The target was the YqcC-like domain-containing protein from Gammaproteobacteria.

Target sequence: MTSHEALMEALERLVATLRSVDMWRVEEPPAAAFDSQQPFCVDTMELPQWLRYVFVARLETLAETEAPLPATCSVAPAIDTWLKEASPSVRRVVTEAVAEVDRIVTEA

Starting minibinder sequence: NLLSKLTLYINEEMTFFMGDIIADMKEKGKDEITEEEKKKFAKEFEEEFAEKYGLDEDDEDYKEIKKEIYNYMKLHVEFAEELIKKLNQ

Backbone model:
């Protein structure tokens, strides 16, 4: 299995996880929101929007086109910290799904 | 033109690097990053970024890319510090 195939499978699991915790069905941000110069586009987006329309969307495109993957992917620790106020189960399952994606991209 | 494209990538790829900063802070039990640590993270990112895009110090755009990396690192460190401080509340 190629790294891009493994990445696509991990992204599918992340999407399923986000759906299961009601974090997937979110409105696409306006086009200008994607021009943010802030980490996670925090000035223009909510976390679920960033996960869907930046993180998953970019990595799905790279996986589908077999394009070069990012040199480093280490997003899960930030997600874990960001979700400290979420229920423990939501925090855990989302962080674990993102960590799987991180691992595949980093080891690719 | 290449410089413009690479500048756009710095913010996104540095966000993907953010977890390394957060994990280091949690491991050391700290909620602030020193200037020396910030420079270390910026240098670590710079080396990976330059390798990925085939840049070296002889490239005339390299100095501008280094400046942008440091500027974005300042913003990312500030965000990481905010997240960790909320965790410690």
């Amino acid at each position: 299995m190629t790294s891009h195939e493994a990445l696509m499978e991990a992204l599918e699991r992340l999407v399923a996880t986000l759906r299961s915790v009601d974090m997937w069905r979110v409105e696409e941000p306006p086009a200008a929101a994607f021009d943010s110069q802030q980490p996670f586009c925090v000035d223009t987006m909510e976390l679920p929007q960033w996960l869907r329309y930046v993180f998953v969307a970019r990595l799905e495109t790279l996986a589908e086109t077999e394009a070069p993957l990012p040199a480093t992917c280490s997003v899960a620790p930030a997600i874990d910290t960001w979700l400290k106020e979420a229920s423990p189960s939501v925090r855990r399952v989302v962080t674990e799904a993102v960590a799987e994606v991180d691992r595949i991209v980093t080891e690719a | 033109n290449l410089l413009s494209k690479l500048t756009l990538y710095i913010n996104e790829e540095m966000t993907f690097f953010m977890g390394d900063i957060i994990a280091d802070m949690k491991e050391k039990g700290k909620d602030e990053i020193t200037e020396e640590e910030k420079k270390k993270f910026a240098k670590e990112f710079e080396e990976e970024f330059a390798e990925k895009y085939g840049l070296d110090e002889d490239d005339e755009d390299y100095k501008e890319i280094k400046k942008e990396i440091y500027n974005y690192m300042k913003l990312h460190v500030e965000f990481a510090e905010e997240l960790i401080k909320k965790l410690n509340q």

All structures, and all gains, losses and neutral effects, were computed rather than measured.

With Thr15Trp/Phe16Trp/Asp20Asn, binding was expected to decrease relative to the starting design, which served as the first reference. In the binder's first helix, Thr15 had rested against the target's Phe40 and Trp50, Phe16 had nestled among its Trp50, Phe55, Pro70, Cys73 and Val75, and Asp20 had hydrogen-bonded to its Ser74. The variant could not be placed reliably. Adjacent tryptophans may have overfilled the site, although no swap was tested alone.

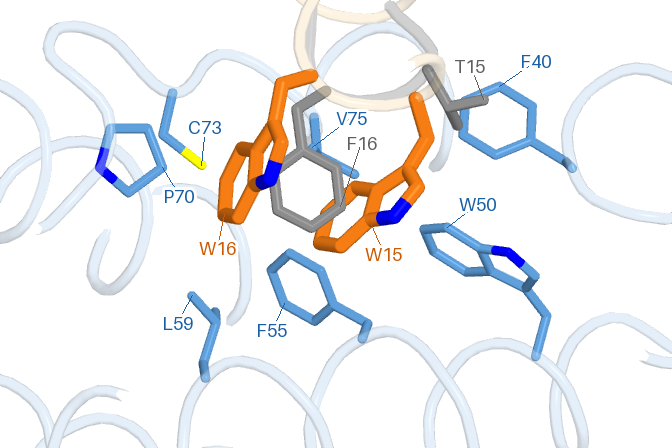
Phe16Trp and Thr15Trp near target Phe40, Trp50 and Phe55, with old side chains gray, new ones orange and target residues blue. Each close-up shows one of several predicted models, with close polar atoms joined by dashes; only those that persist from model to model count as bonds in the text.

The candidate Gly19Tyr/Ile84Asn probably brought a large loss in affinity, and its binding position was uncertain. The binder's Gly19 had made a backbone-to-backbone hydrogen bond with target Ser74, whereas its Ile84 had only grazed target Thr81. So close an approach of main chains plausibly left no room for a ring.

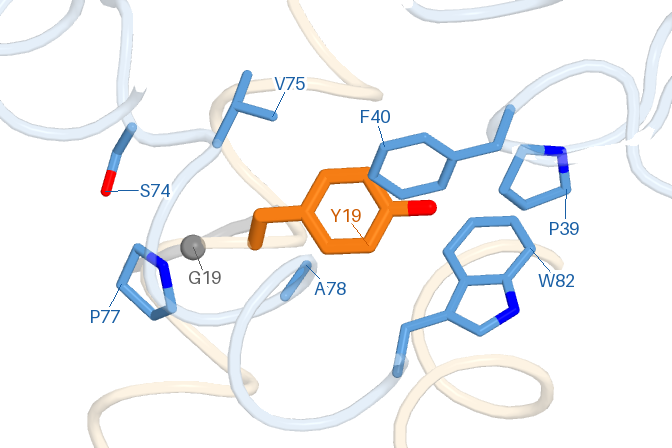
Gly19Tyr, laid onto the earlier design's pose, near target Phe40, Ser74, Pro77 and Trp82.

Phe17Val/Gly19Arg seemed, in the prediction, to hurt binding severely, again without a dependable model of the complex. The candidate replaced a ring that had leaned on target Thr72 and put a long side chain beside target Ser74. Both replacements of binder Gly19 had now accompanied large losses, suggesting a lack of space there.

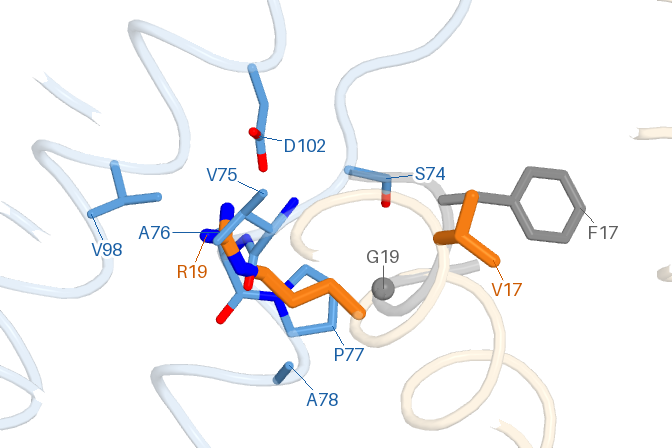
Gly19Arg and Phe17Val, laid onto the earlier design's pose, near target Ser74, Val75 and Pro77.

Once Ile22Ala/Tyr72Lys/Phe79Met was considered, binding was expected to fall sharply. The binder's Ile22 had covered target Pro77 and Ala78, while in its third helix Tyr72 had met target Gln37 and Phe79 had lain against target Pro39, Phe40, Val42 and Trp82. No trustworthy arrangement emerged, perhaps because so much nonpolar packing was disturbed at once.

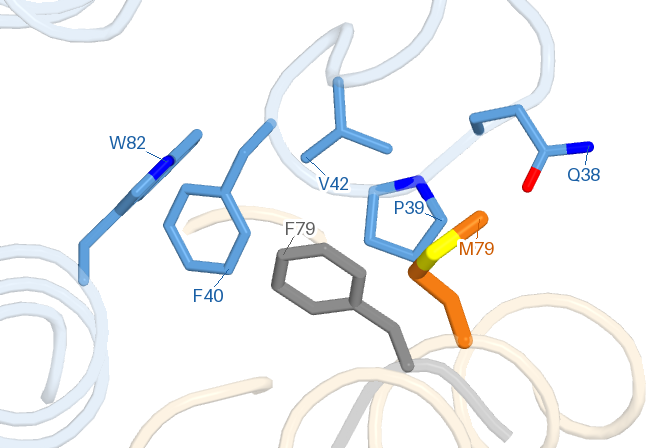
Phe79Met beside target Pro39, Phe40, Val42 and Trp82.

For Lys52His/Glu68Ala/Glu82Lys, the likely result was a large gain in affinity, and it became the reference. In the binder's second helix, His52 kept the lysine's hydrogen bond to the backbone of target Leu69 and its contact with Ala71, and also reached Pro70. A compact ring may have suited this loop better than a flexible chain. Binder positions 68 and 82 had no persistent target contact before or after, but an indirect contribution could not be excluded.

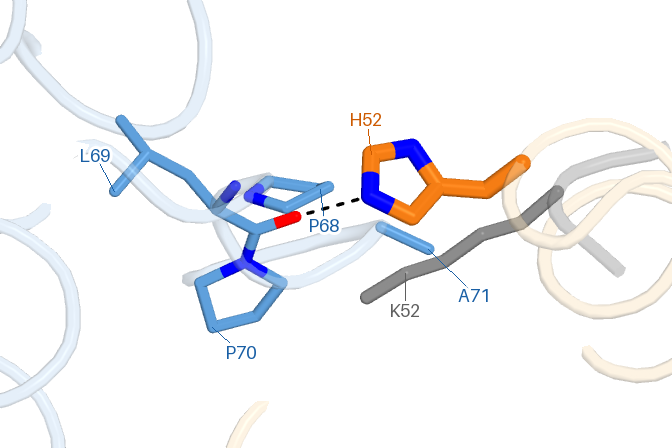
Lys52His beside target Leu69, Pro70 and Ala71.

Tyr9Asp/Thr15Asn appeared to help predicted binding and was carried forward. The binder's Tyr9 had scarcely reached target Arg58, whereas Asp9 formed a salt bridge with it. Asn15, like the threonine in the reference, hydrogen-bonded to the backbone of target Phe40 and lay against Phe40 and Trp50. Elsewhere, binder Tyr72 gained a hydrogen bond to target Gln37 and binder Leu75 met target Pro39, while binder Asn11 lost its hold on target Ser36 and Gln37. The charge pair offered a possible explanation, though it did not persist in all later models.

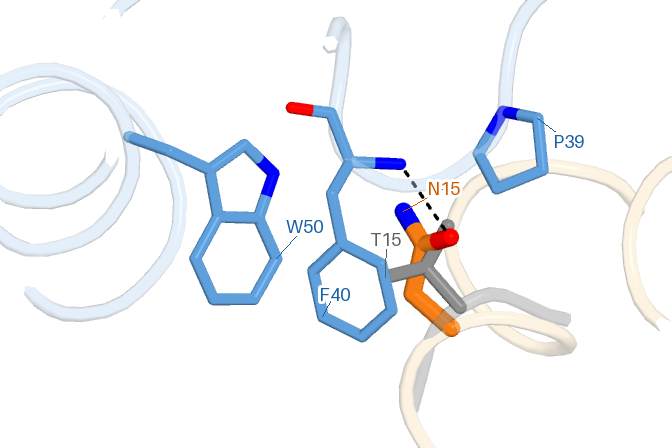
Thr15Asn beside target Pro39, Phe40 and Trp50.

With Leu75Phe/Leu83Phe, binding was expected to drop far below that of the reference. The binder's Phe75 touched target Pro39 as the leucine had, and its Phe83 extended from target Trp82 to Ala78 and Thr81. Binder Met18 shifted from target Ala78 to Pro39. The rings may have crowded their neighbours, but the contacts did not clearly account for the loss.

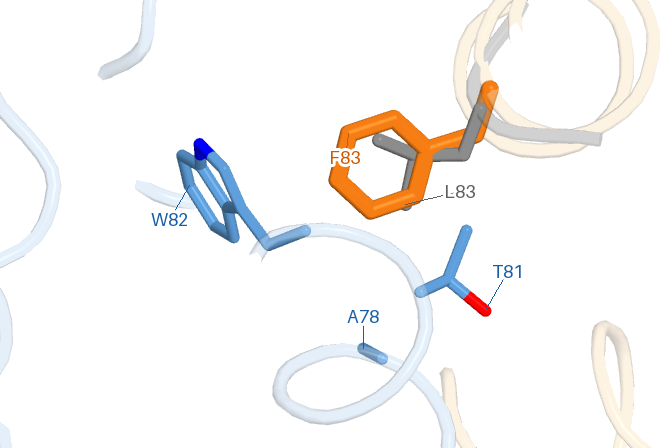
Leu83Phe beside target Ala78, Thr81 and Trp82.

Asn15Val/Ile22Ser probably cost a great deal of affinity and left the binder's placement unresolved. Valine could not supply a side-chain hydrogen bond to the target's Phe40 backbone, as threonine and asparagine could. Serine, like the earlier alanine, offered little to cover target Pro77 and Ala78. Either deficit might have been responsible.

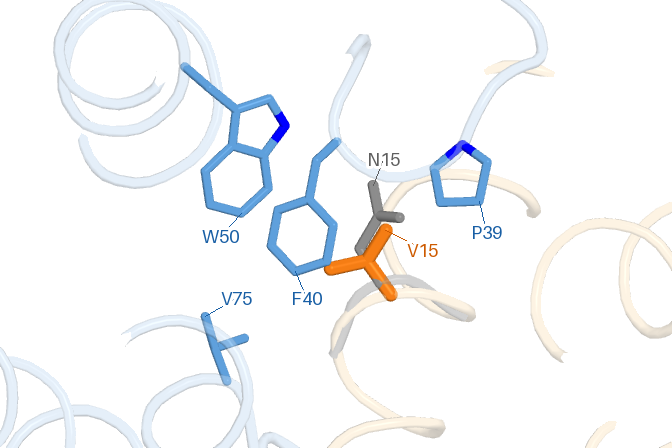
Asn15Val beside target Pro39, Phe40, Trp50 and Val75.

Phe16Tyr, on its own, seemed to strengthen modelled binding and became the reference. The binder's ring stayed against target Phe55, Pro70, Cys73 and Val75, and the backbone bond to Ser74 survived, although contact with Leu59 lapsed. Subsequent models of this design showed Tyr16 hydrogen-bonding to target Arg58. The hydroxyl may therefore have added a polar anchor without the bulk of tryptophan.

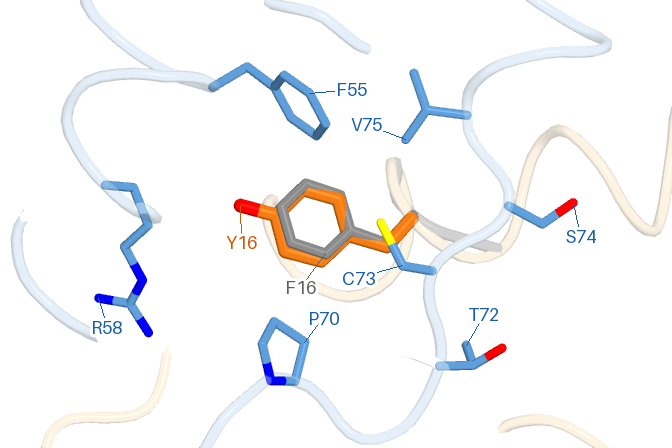
Phe16Tyr among target Phe55, Arg58, Pro70, Cys73 and Val75.

Once Ile84Val/Leu87Ala was introduced, binding was expected to increase, and both swaps were retained. The binder's Val84 remained at the fringe of target Thr81. Its Ala87 gave up the leucine's contact with Thr81 but stayed against target Lys84 and formed a backbone hydrogen bond to it, while binder Phe17 drew away from target Thr72. Smaller side chains may have let the end of the helix settle closer.

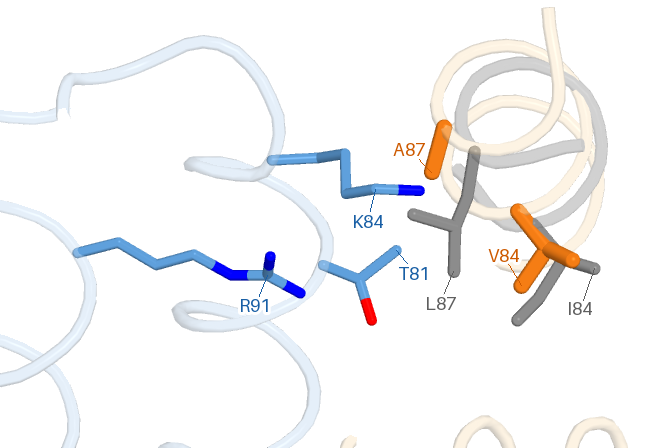
Leu87Ala and Ile84Val near target Thr81, Lys84 and Arg91.

Glu48Met probably made no real difference to affinity, so the reference stood. Methionine in the binder's second helix settled against target Ala71 and Thr72, which glutamate had only brushed, and binder Thr7 and Leu8 gained contacts. However, binder Glu13 lost a salt bridge and Tyr16 a hydrogen bond, both with target Arg58. The gains and losses may have cancelled.

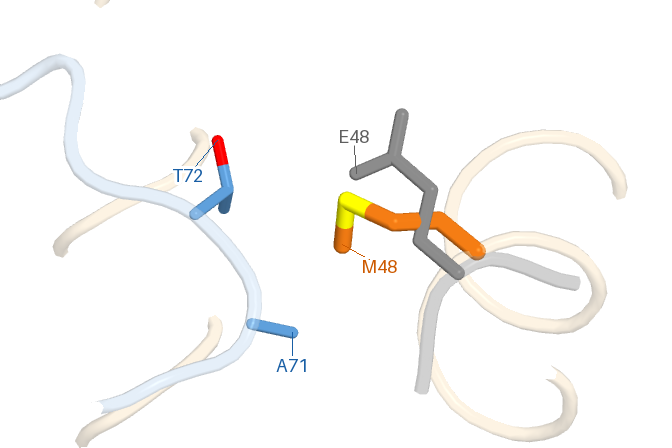
Glu48Met beside target Ala71 and Thr72.

Asn11Ile/Leu75Ile looked neutral for predicted binding and was not adopted. At binder position 11, a hydrogen bond to the backbone of target Gln38 gave way to packing against Gln37, and binder Ile75 preserved the leucine's contact with target Pro39. This edge of the interface apparently accepted either polar or nonpolar contact.

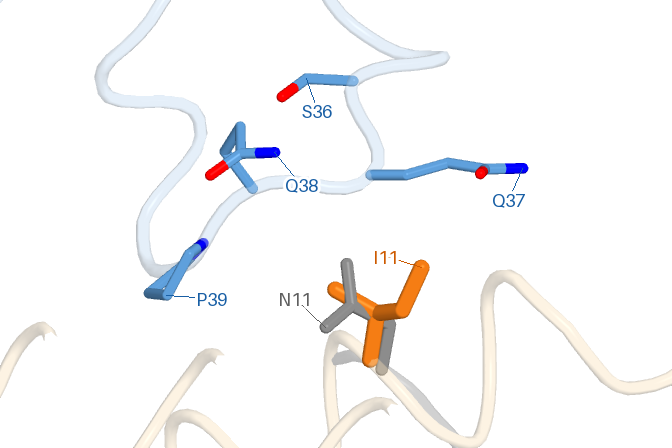
Asn11Ile beside target Ser36, Gln37, Gln38 and Pro39.

With Tyr16Asn/His76Gly, binding was expected to decrease steeply. The binder's Asn16 kept the backbone bond to target Ser74 but lay only against Thr72 and Cys73, abandoning Trp50, Phe55, Pro70, Val75 and the bond to Arg58. Binder Gly76 all but lost the histidine's contact with target Pro39. Vacating the aromatic pocket was a likely cause, though glycine could also have loosened the third helix.

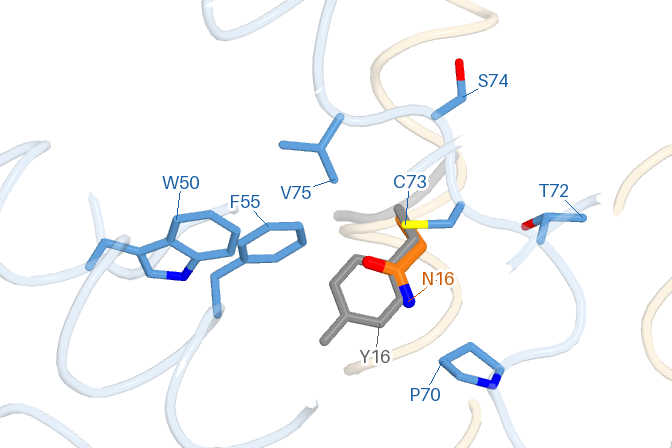
Tyr16Asn near target Trp50, Phe55, Thr72, Cys73 and Ser74.

His76Tyr probably meant a loss in affinity. The binder's new ring still rested on target Pro39, but binder Asn11 lost its bond to target Gln38, and binder Glu13 and Tyr16 lost theirs to target Arg58. The larger ring may have nudged the whole binder. Together with the glycine variant, this suggested that histidine was about the appropriate size.

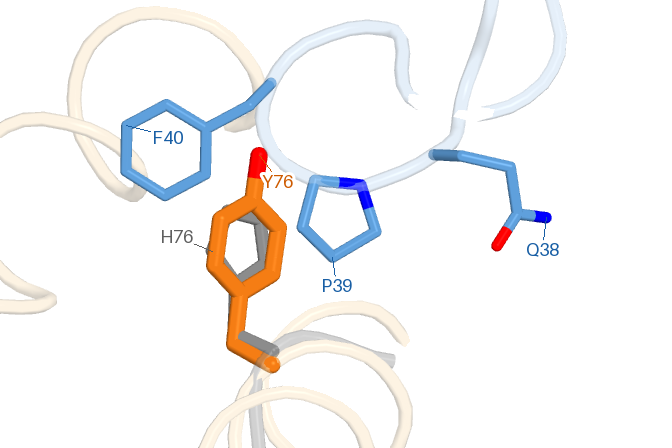
His76Tyr beside target Gln38, Pro39 and Phe40.

Asp20Tyr seemed to leave computed binding level, and the aspartate was kept. The binder's hydrogen bonds from this position to target Ser74 were exchanged for one to Thr72, with the ring lying against both residues. The loop evidently could be engaged in more than one way, and bulk was tolerated right next to binder Gly19.

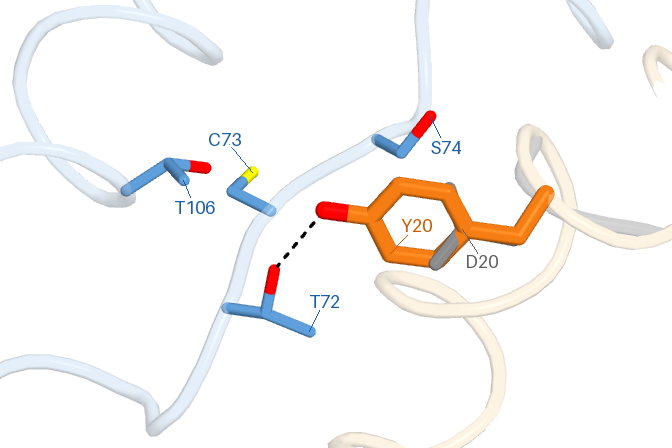
Asp20Tyr beside target Thr72, Cys73 and Ser74.

For Glu13Tyr/Glu48Lys/Leu83His, binding was expected to weaken greatly. The binder's Tyr13 stayed on target Pro70 but forfeited the salt bridge to Arg58, its Lys48 met target Thr72, and its His83 moved from target Trp82 to Thr81. Binder Glu12 and Tyr16 also parted from target Arg58, although binder Asp9 paired with it again. Both the disruption around the arginine and the loss of leucine against the tryptophan could have contributed.

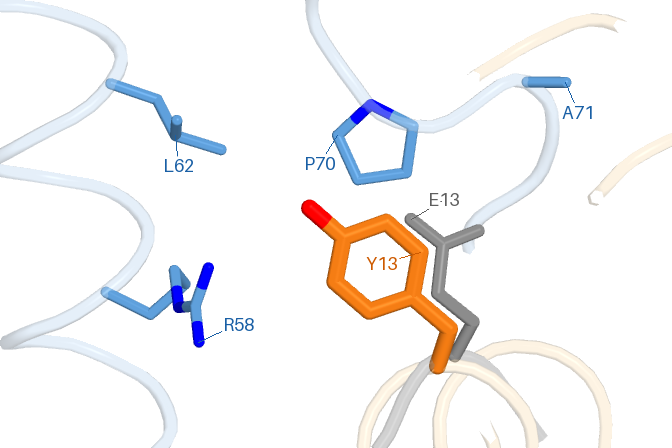
Glu13Tyr near target Arg58, Leu62, Pro70 and Ala71.

Phe17Asp/Phe79Tyr probably lowered affinity. Binder position 17 remained marginal to target Thr72 and Ser74. The binder's Tyr79 retained the packing on target Pro39, Phe40, Val42 and Trp82 and even hydrogen-bonded to Trp82, but binder Glu13 and Tyr16 again lost their links to target Arg58. The new bond may not have repaid the cost of placing a hydroxyl in a nonpolar patch, though the aspartate's share was unknown.

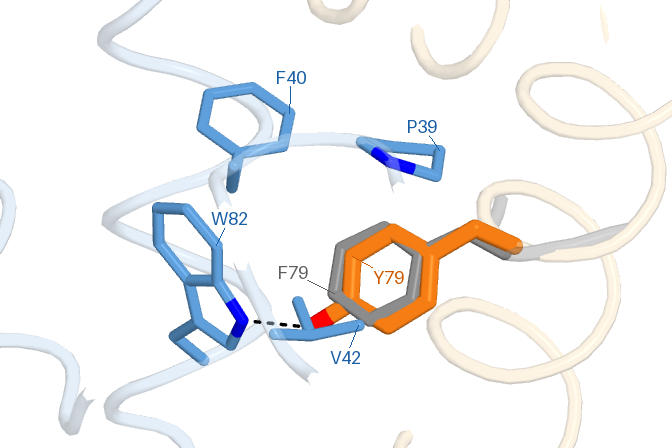
Phe79Tyr among target Pro39, Phe40, Val42 and Trp82.

Tyr72Met/Phe79Ile appeared to hurt predicted binding. The binder's Met72 could not maintain the hydrogen bond to target Gln37, and its Ile79 reached Pro39 and Val42 but no longer the target's aromatic Phe40 and Trp82. As with the earlier methionine at position 79, the absence of a ring plausibly mattered, although position 72 had changed on both occasions.

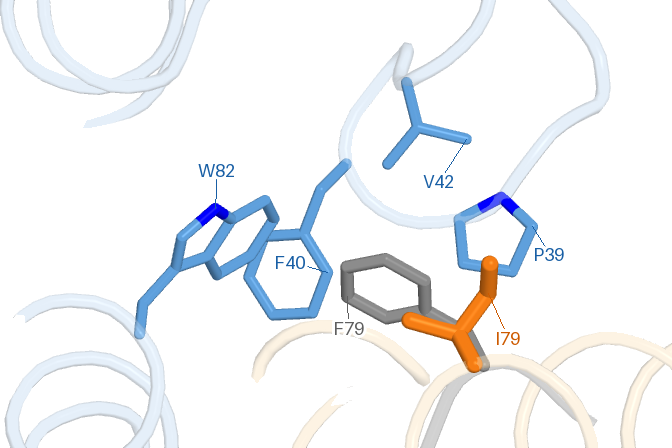
Phe79Ile among target Pro39, Phe40, Val42 and Trp82.

The best design overall therefore carried Tyr9Asp/Thr15Asn/Phe16Tyr/Lys52His/Glu68Ala/Glu82Lys/Ile84Val/Leu87Ala. It was predicted to bind far better than the starting design, with a confidently modelled interface.

Final sequence: NLLSKLTLDINEEMNYFMGDIIADMKEKGKDEITEEEKKKFAKEFEEEFAEHYGLDEDDEDYKEIKKAIYNYMKLHVEFAEKLVKKANQ

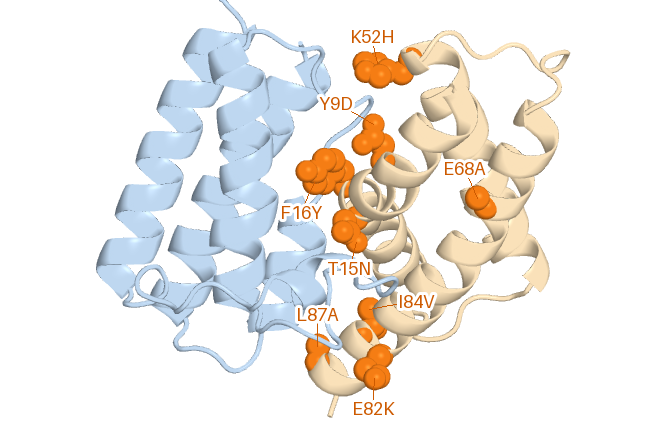
The final complex, with the target pale blue, the binder pale orange and side chains that differ from the start shown as orange spheres.

Taken together, the predictions favored a binder anchored by aromatic rings at positions 16 and 79. Tyrosine suited position 16, filling the pocket of target Trp50, Phe55, Pro70, Cys73 and Val75 within reach of Arg58, while phenylalanine suited position 79, against target Pro39, Phe40, Val42 and Trp82. They also favored glycine at binder position 19 beside target Ser74, a small hydrogen-bonding side chain at 15 for the target's Phe40 backbone, isoleucine at 22 over target Pro77 and Ala78, and an acidic residue at 13 facing target Arg58. Around this core, the preferred binder had histidines at 52 and 76 against target prolines, tyrosine at 72, leucine at 83 and small residues at 84 and 87, whereas positions 11, 20 and 48 allowed some latitude.

The predictions disfavored any bulk at binder position 19, shrinking positions 16 or 22, replacing Phe79, and introducing larger rings at 75, 76 or 83. Most of these preferences were inferred from combined swaps, and only those for Tyr16 over phenylalanine and His76 over tyrosine were isolated.